# Reading a nanobody interface on a Spo0A-type domain

The surface covered by the binder is a mostly helical patch, with an adjoining loop, on a clostridial protein containing the C-terminal domain of sporulation initiation factor Spo0A. The binder is a 117-residue nanobody (VHH). All structures here are predicted, and every binding outcome is computed from them rather than measured.

Target sequence: MPKGILGKRRVLEMNEKLMAEDVLRPYGITLYYKGCEYLRDAIVLHWHRPDLKPGQLLQYVADRKGVKKSGVLSAISTISSVAWKVNGIGGEKPMSIMKFVCRILEEADRNRE

Starting binder: QVQLVESGGGLVQSGDSLRLSCTASGRLSGLFLVGWYRQAPGKRRELVADITSSGTTNYADSVKGRFTISRDNTKDTVYLQMNSLKPEDTAVYYCNALGYDGTSDYWGKGTQVTVSS

Backbone model:
């Protein structure tokens, strides 16, 4: 790739990734958690591929990272627990992984508008 | 810069088979997710099938059992084998790819598939 074209793509990539991180910020989530990186990448992939269901998004994130889907799910479970402990997300208990992911993707869509 | 070039489209009869090819002008190994979309006149573009770099496939319900996607990194090519074609499969078929960066999105110019009854 020519460096000039790559440079423009890196700026656009950072903007989308920063926008996705903004979706996650109210949940008390930081990039120190692997689950935060996975959720950020799922948000970006969702924006490019809105036809993919949440389970497919997580499988594709796992494929891209070279890890098993179960590892992605485990990392996101940790994030759901952190969001619950820090900000009460889910009320009386942490949200299930898939309910949490769906909530985040819905918020990501609202923030793109 | 990656270019995607589709080939293999054409006019066929109902029940025939056709194989589409999508060749990357760069390296296919730099493309994480490659797939086929189609658009018929007056309709929205829809996913047909896609495949990840690790070989995980996904198909639209309307083509399951009839279409097969495959990936050959040695030839930098993704194939769509279309069997038992129907008139409703008539569309322009576009190759689409997403890079490993997760944000670089590439589209081919499309290839016409026409299925007559």
């Amino acid at each position: 790739m020519p460096k000039g074209i790559l440079g423009k793509r890196r700026v656009l990539e950072m903007n989308e990734k920063l926008m996705a991180e903004d979706v996650l910020r109210p949940y008390g989530i930081t990039l120190y958690y692997k689950g935060c990186e996975y959720l950020r990448d799922a948000i970006v992939l969702h924006w490019h591929r809105p036809d993919l269901k949440p389970g497919q998004l997580l499988q594709y994130v796992a494929d891209r990272k070279g890890v098993k889907k179960s590892g992605v799910l485990s990392a996101i479970s940790t994030i759901s627990s952190v969001a619950w402990k820090v900000n009460g997300i889910g009320g009386e208990k942490p949200m299930s992984i898939m309910k949490f992911v769906c909530r985040i993707l819905e918020e990501a869509d609202r923030n793109r508008e | 810069q990656v270019q995607l070039v589709e080939s293999g489209g054409g006019l066929v009869q109902s029940g025939d088979s056709l194989r589409l090819s999508c060749t990357a002008s760069g390296r296919l190994s730099g493309l994480f997710l490659v797939g086929w979309y189609r658009q018929a006149p007056g309709k929205r573009r829809e996913l047909v099938a896609d495949i990840t770099s690790s070989g995980t496939t996904n198909y639209a319900d309307s083509v399951k059992g009839r279409f097969t996607i495959s990936r050959d990194n040695t030839k930098d090519t993704v194939y769509l084998q279309m069997n038992s074609l129907k008139p409703e499969d008539t569309a322009v078929y576009y190759c689409n790819a997403l890079g490993y960066d997760g944000t670089s999105d590439y589209w081919g110019k499309g290839t016409q598939v026409t299925v007559s009854s």

Numbering runs sequentially along each chain, without an antibody numbering scheme. Mutations are always in the binder, and each design is made from and compared with the baseline, the best design so far.

At the start, the binder's CDR1 and CDR2 loops gather around target Y60 and D63, CDR3 reaches target R64 and E16, and framework residues meet target R49 and D51.

## 1. L33F in CDR1

Does L33F make binding tighter, looser or the same?

Prediction: Looser.

Binder L33 rests against target Y60. With phenylalanine, the complex has no reliable modelled arrangement, so new contacts cannot be read. A rigid ring may fit poorly where a branched leucine sits. L33 stays.

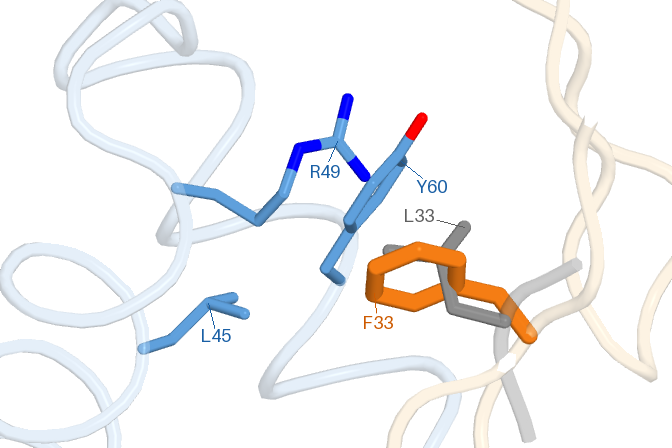
L33F near target L45, R49 and Y60, with the old side chain gray, the new one orange and target residues blue. In every panel, a dashed line is a polar contact in that particular model; the text goes by what most predictions agree on, which may be fewer bonds.

## 2. T52F in CDR2

Is T52F likely to reinforce the interaction?

Prediction: No, it likely undermines it.

Binder T52 lies against target Y60 and D63 and hydrogen-bonds to D63. Phenylalanine has no hydroxyl to offer the carboxylate and needs much more room, either of which could explain why the variant cannot be placed with confidence. T52 stays.

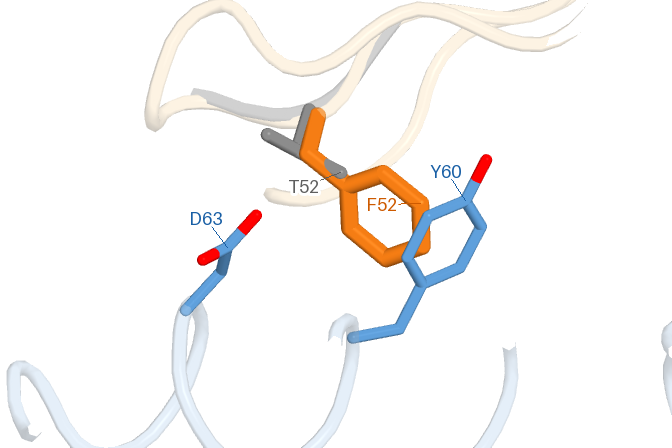
T52F laid onto the earlier design's pose, beside target Y60 and D63.

## 3. F32D in CDR1 and D101L in CDR3

How do F32D and D101L together affect binding?

Prediction: Negatively.

Binder F32 contacts target Y60, D63 and R64, while the backbone of D101 hydrogen-bonds to target R64. The variant yields no dependable pose. Trading a ring for a negative charge beside target D63 is a plausible cause, but the two effects cannot be separated. Neither mutation is kept.

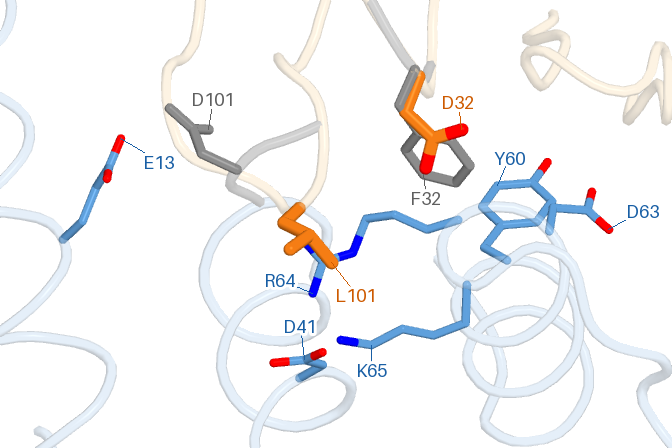
F32D and D101L laid onto the earlier design's pose, with target E13, D41, Y60, D63, R64 and K65.

## 4. D50W in CDR2

Does the binder attach better after D50W?

Prediction: No, it attaches less well.

Binder D50 forms a salt bridge with target R49 and both touches and hydrogen-bonds to target Y60. Tryptophan removes the charge and adds a large ring to this polar junction, which probably suits it poorly; the variant's placement is uncertain. D50 stays.

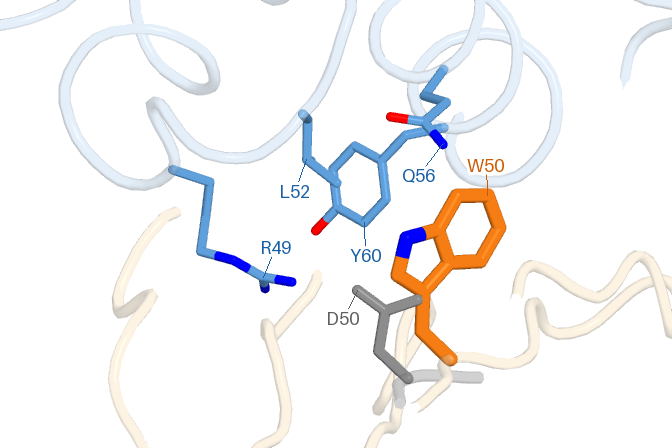
D50W with target R49, L52, Q56 and Y60.

## 5. G102L in CDR3

Is the G102L variant at least as good as the baseline?

Prediction: Yes, and it surpasses it by far.

Binder G102 only grazes target V44, H48 and R64. Leucine settles against target D41, L45 and R64, and its backbone hydrogen-bonds to target H48. It probably fills space that glycine leaves empty, burying nonpolar surface against L45 and the carbon portions of the charged side chains. Elsewhere, binder S54 trades its hydrogen bond to target D63 for simple contact. This design becomes the baseline.

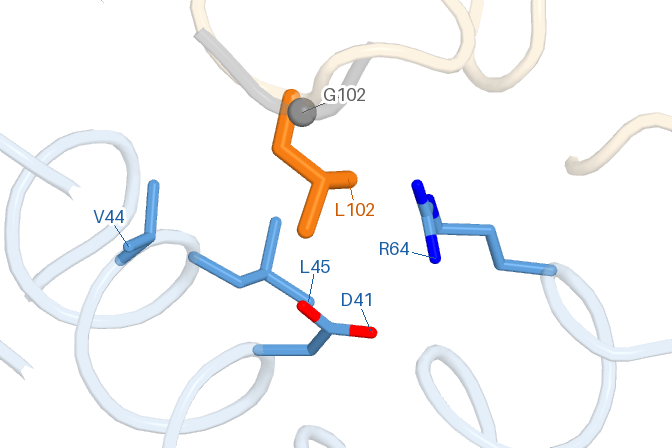
G102L with target D41, V44, L45 and R64.

## 6. F32Y in CDR1 and L102Y in CDR3

Should F32Y and L102Y be carried forward?

Prediction: No; together they seem to undermine binding.

Binder Y32 gains hydrogen bonds to target D63 and the backbone of Y60 and R64, but loses phenylalanine's packing against Y60. Binder Y102 keeps leucine's neighbors and adds target V44, yet loses the backbone bond to H48. Binder S54 regains its bond to target D63, while N58 loses its bond to target Q56. New hydrogen bonds need not pay for displaced water and altered packing, though neither mutation can be blamed alone.

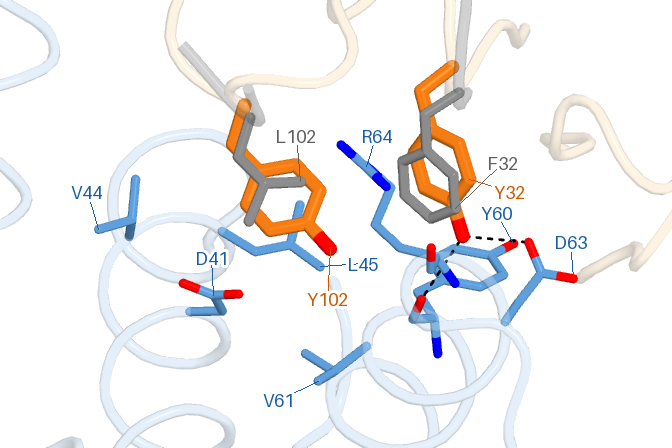
F32Y and L102Y with target D41, V44, L45, Y60, V61, D63 and R64.

## 7. Y106M in CDR3

What is the verdict on Y106M: tighter, looser or the same?

Prediction: About the same.

Binder Y106 merely brushes target R9, and methionine makes no lasting contact. The position appears too peripheral for the ring to matter. The baseline stands.

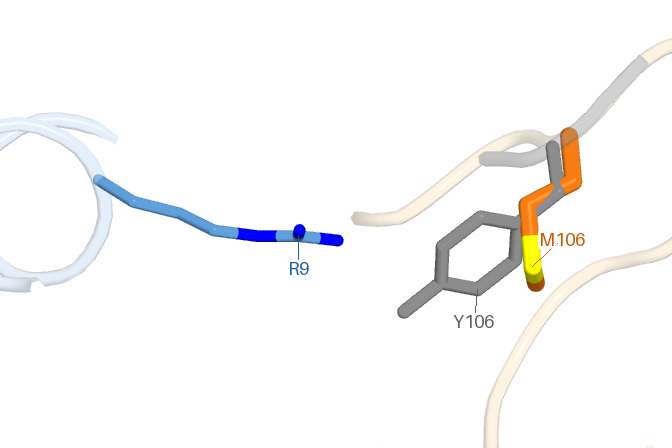
Y106M beside target R9.

## 8. D50N in CDR2

Is D50N likely to strengthen the interaction?

Prediction: No, it likely weakens it greatly.

In this baseline, binder D50 lies against target Y60 and hydrogen-bonds to it. Asparagine gives up both contacts and bonds to target Q56 instead, while binder L102 picks up target V44. Since this nearly same-sized replacement fares badly, and tryptophan also falls short, the carboxylate itself probably matters. D50 stays.

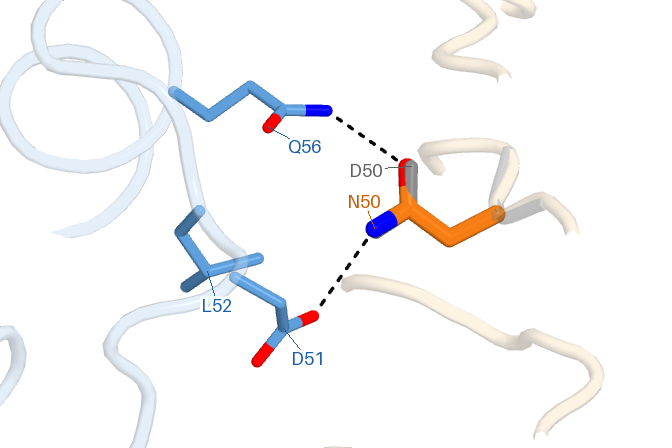
D50N, with the old binder laid onto the new pose, near target D51, L52 and Q56.

## 9. D101A and L102Y in CDR3

What do D101A and L102Y do to binding?

Prediction: They reduce it.

Binder D101 now sits near the like charge of target E13; alanine removes that pairing and touches E13. Binder Y102 keeps target L45, R64 and the backbone bond to H48, but exchanges D41 for V44. Binder Y106 gains a hydrogen bond to target R9. Both designs containing L102Y fall short, which casts suspicion on tyrosine without isolating it. Neither mutation is kept.

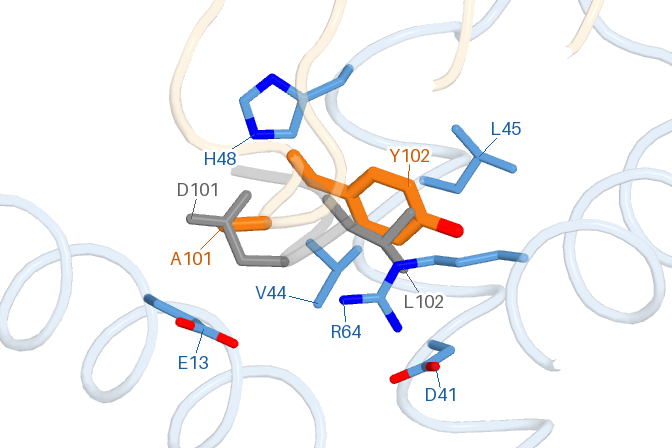
D101A and L102Y with target E13, D41, V44, L45, H48 and R64.

## 10. D101K in CDR3

With D101K, does the binder hold the target better than before?

Prediction: No, it holds less well.

Reversing the charge near target E13 might create a salt bridge, but the lysine forms none and only skims target R64, itself positive. Binder L102 gains target V44, and binder N58 loses its bond to target Q56. Aspartate may suit the loop's shape or the nearby basic residues, although the contacts do not settle this. D101 stays.

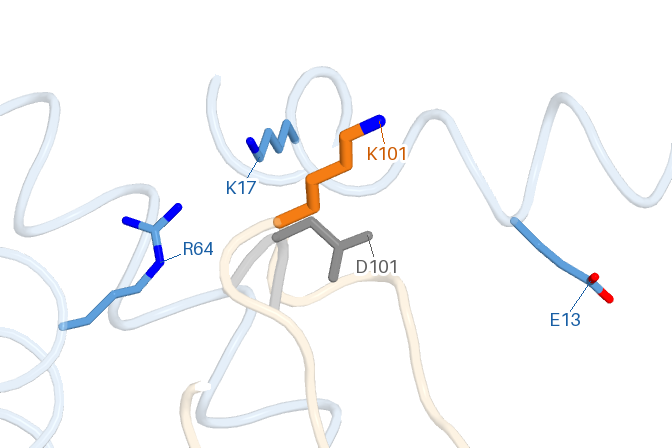
D101K with target E13, K17 and R64.

## 11. T103I in CDR3

Does T103I clear the bar set by the baseline?

Prediction: Yes, it roughly matches it.

Binder T103 leans on target E13 and E16. Isoleucine makes only glancing contact with target E16, V44 and H48, so its extra nonpolar bulk seems to find no snug site. The baseline keeps T103.

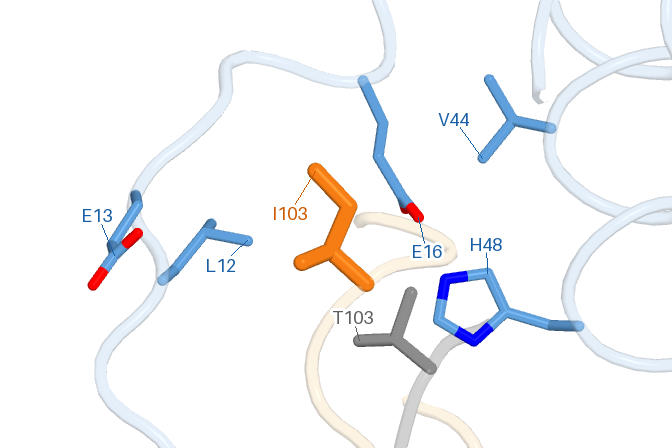
T103I with target L12, E13, E16, V44 and H48.

## 12. Y106W in CDR3

Is Y106W worth adopting?

Prediction: It is optional; binding seems unaffected.

Tryptophan loses tyrosine's faint contact with target R9 and finds no steady partner. As with methionine, the side chain appears to lie outside the working interface. Y106 stays.

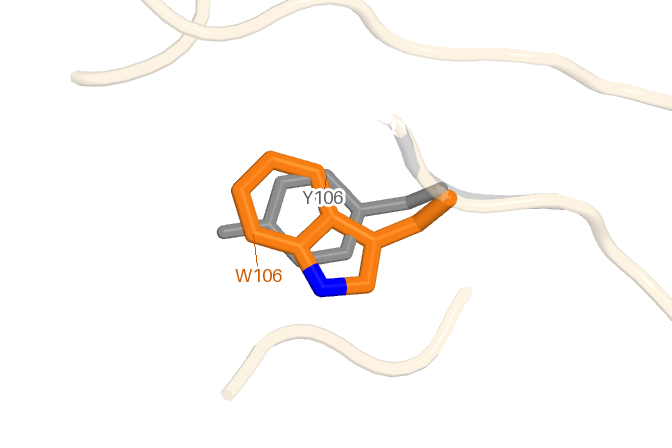
Y106W, with the old binder laid onto the new pose and no target residue close enough to draw.

## 13. T103V in CDR3

Is binding tighter, looser or unchanged with T103V?

Prediction: Essentially unchanged.

Valine resembles threonine in shape and keeps its contacts with target E13 and E16, suggesting that the hydroxyl contributes little. Binder N58 loses its bond to target Q56 at no evident cost. The baseline stands.

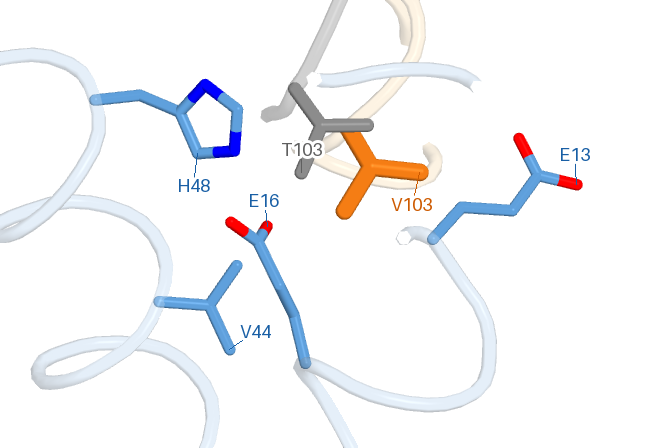
T103V with target E13, E16, V44 and H48.

## 14. D105E in CDR3

Is the interaction likely to be reinforced by D105E?

Prediction: Yes, it is likely reinforced.

Binder D105 lightly touches target R9. Glutamate keeps the charge, reaches one carbon farther and lightly touches target H48 instead. Longer reach may help, but such faint contacts do not explain the gain. The baseline now carries G102L and D105E.

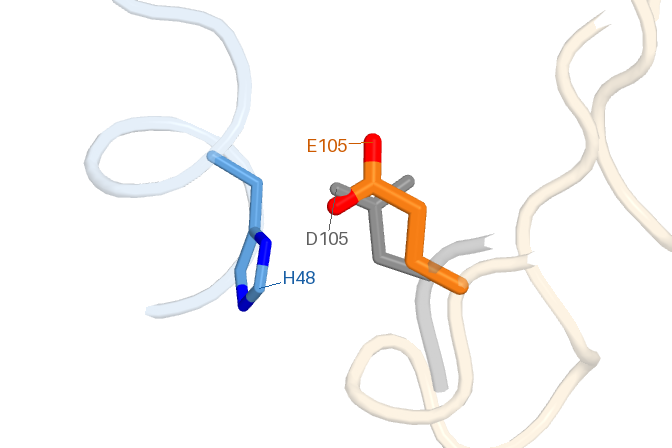
D105E beside target H48.

## 15. S54G in CDR2

How is binding affected by S54G?

Prediction: Hardly at all.

Binder S54 rests on target D63. Glycine nearly loses that contact, while binder T56 gains one with target Q59. The serine side chain seems dispensable, but removing it brings no advantage, so the baseline stands.

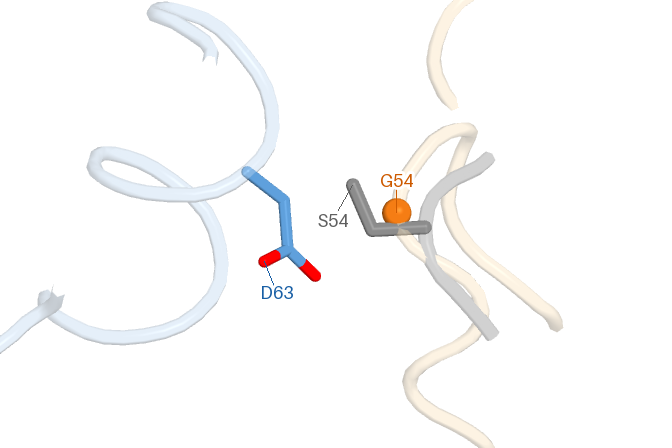
S54G beside target D63.

## 16. S54K and N58Y in CDR2

After S54K and N58Y, does the binder attach better?

Prediction: Yes, it attaches better.

Binder K54 touches target D63 as serine does, with a complementary charge but no modelled salt bridge. Binder Y58 replaces asparagine's hydrogen bond to target Q56 with packing against L52 and Q56. Framework Y37 gains contact with target R49 and hydrogen bonds to R49 and the H48 backbone, while binder Y100 stops packing against target R64. Broader coverage of the target's loop may explain the gain, but neither mutation is tested alone. Both join the baseline.

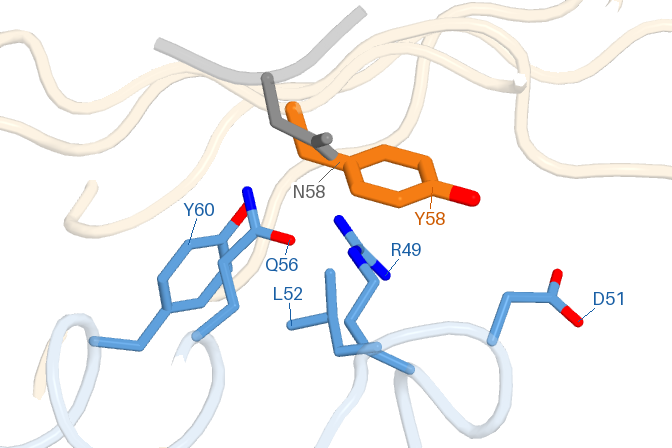
N58Y with target R49, D51, L52, Q56 and Y60.

## 17. F32M in CDR1 and L98V in CDR3

Does the variant with F32M and L98V at least equal the baseline?

Prediction: No, it falls far short.

Binder M32 keeps target R64 and gains L45, but gives up phenylalanine's contacts with Y60 and D63. Binder V98 still touches target H48, as leucine does, and Y100 returns to target R64. Losing the broad ring or shortening the leucine could each loosen the fit; this design cannot distinguish them. Neither mutation is kept.

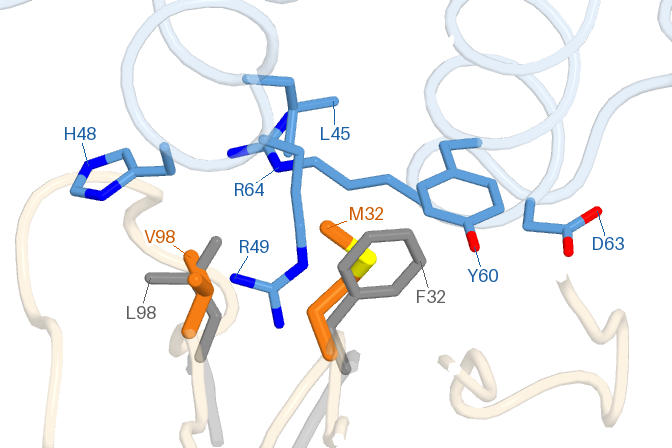
F32M and L98V with target L45, H48, R49, Y60, D63 and R64.

## 18. L98A in CDR3

Should L98A be taken into the baseline?

Prediction: No; it seems to undermine binding severely.

Binder L98 lies against target H48, with which alanine makes no steady contact. Binder Y37 also loses its bond to the H48 backbone, and both Y37 and D50 stop packing against target R49. Binder Y100 regains target R64 without making up the loss. Leucine probably supports the neighboring contacts as well as its own, and it stays.

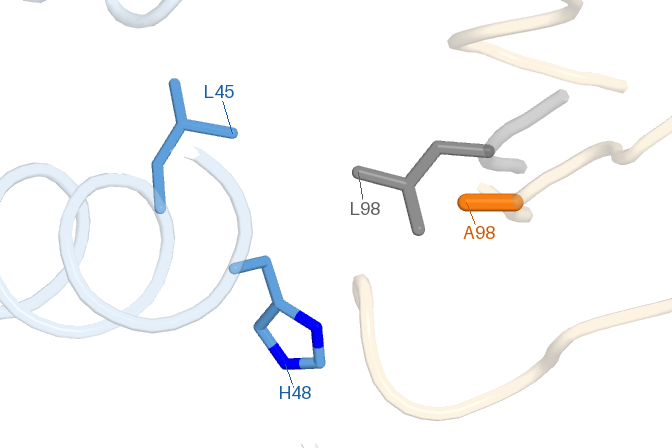
L98A with target L45 and H48.

## What the target favors

The best design overall is design 16, carrying S54K, N58Y, G102L and D105E. Its modelled interface is confident, and it is predicted to bind far better than the starting nanobody.

Final binder: QVQLVESGGGLVQSGDSLRLSCTASGRLSGLFLVGWYRQAPGKRRELVADITSKGTTYYADSVKGRFTISRDNTKDTVYLQMNSLKPEDTAVYYCNALGYDLTSEYWGKGTQVTVSS

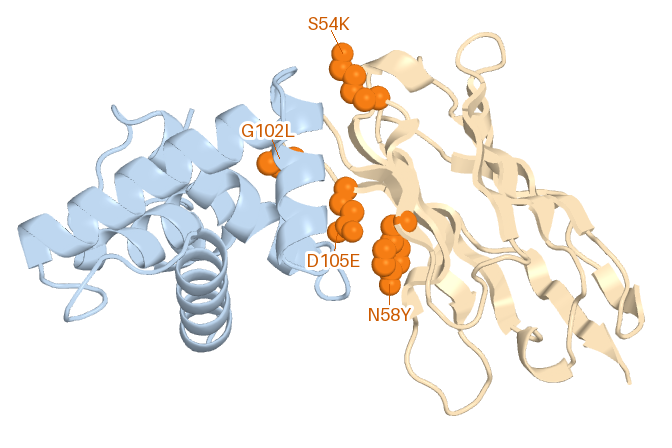
The final complex, with the target pale blue, the binder pale orange and side chains that differ from the start as orange spheres.

The predictions favor leucine at binder position 102, against target D41, L45 and R64, and at 98, against target H48. Around target Y60, they favor keeping binder L33 and probably F32, although position 32 is only ever changed alongside another.

The polar contacts appear to need compact, well-matched partners: aspartate at binder position 50 for target R49 and Y60, and threonine at 52 for target D63. In the final model, binder T56 also hydrogen-bonds to target D63, and Y37 and N96 to target R49. Toward the edges, the predictions favor glutamate at 105 and the pairing of K54 with Y58, while positions 103 and 106 tolerate the replacements tried.

They argue against larger aromatic residues at binder positions 33, 50 and 52, neutralizing D50, reversing the charge of D101 and trimming L98 to alanine. Tyrosine at 102 is also doubtful, though it is never tested alone.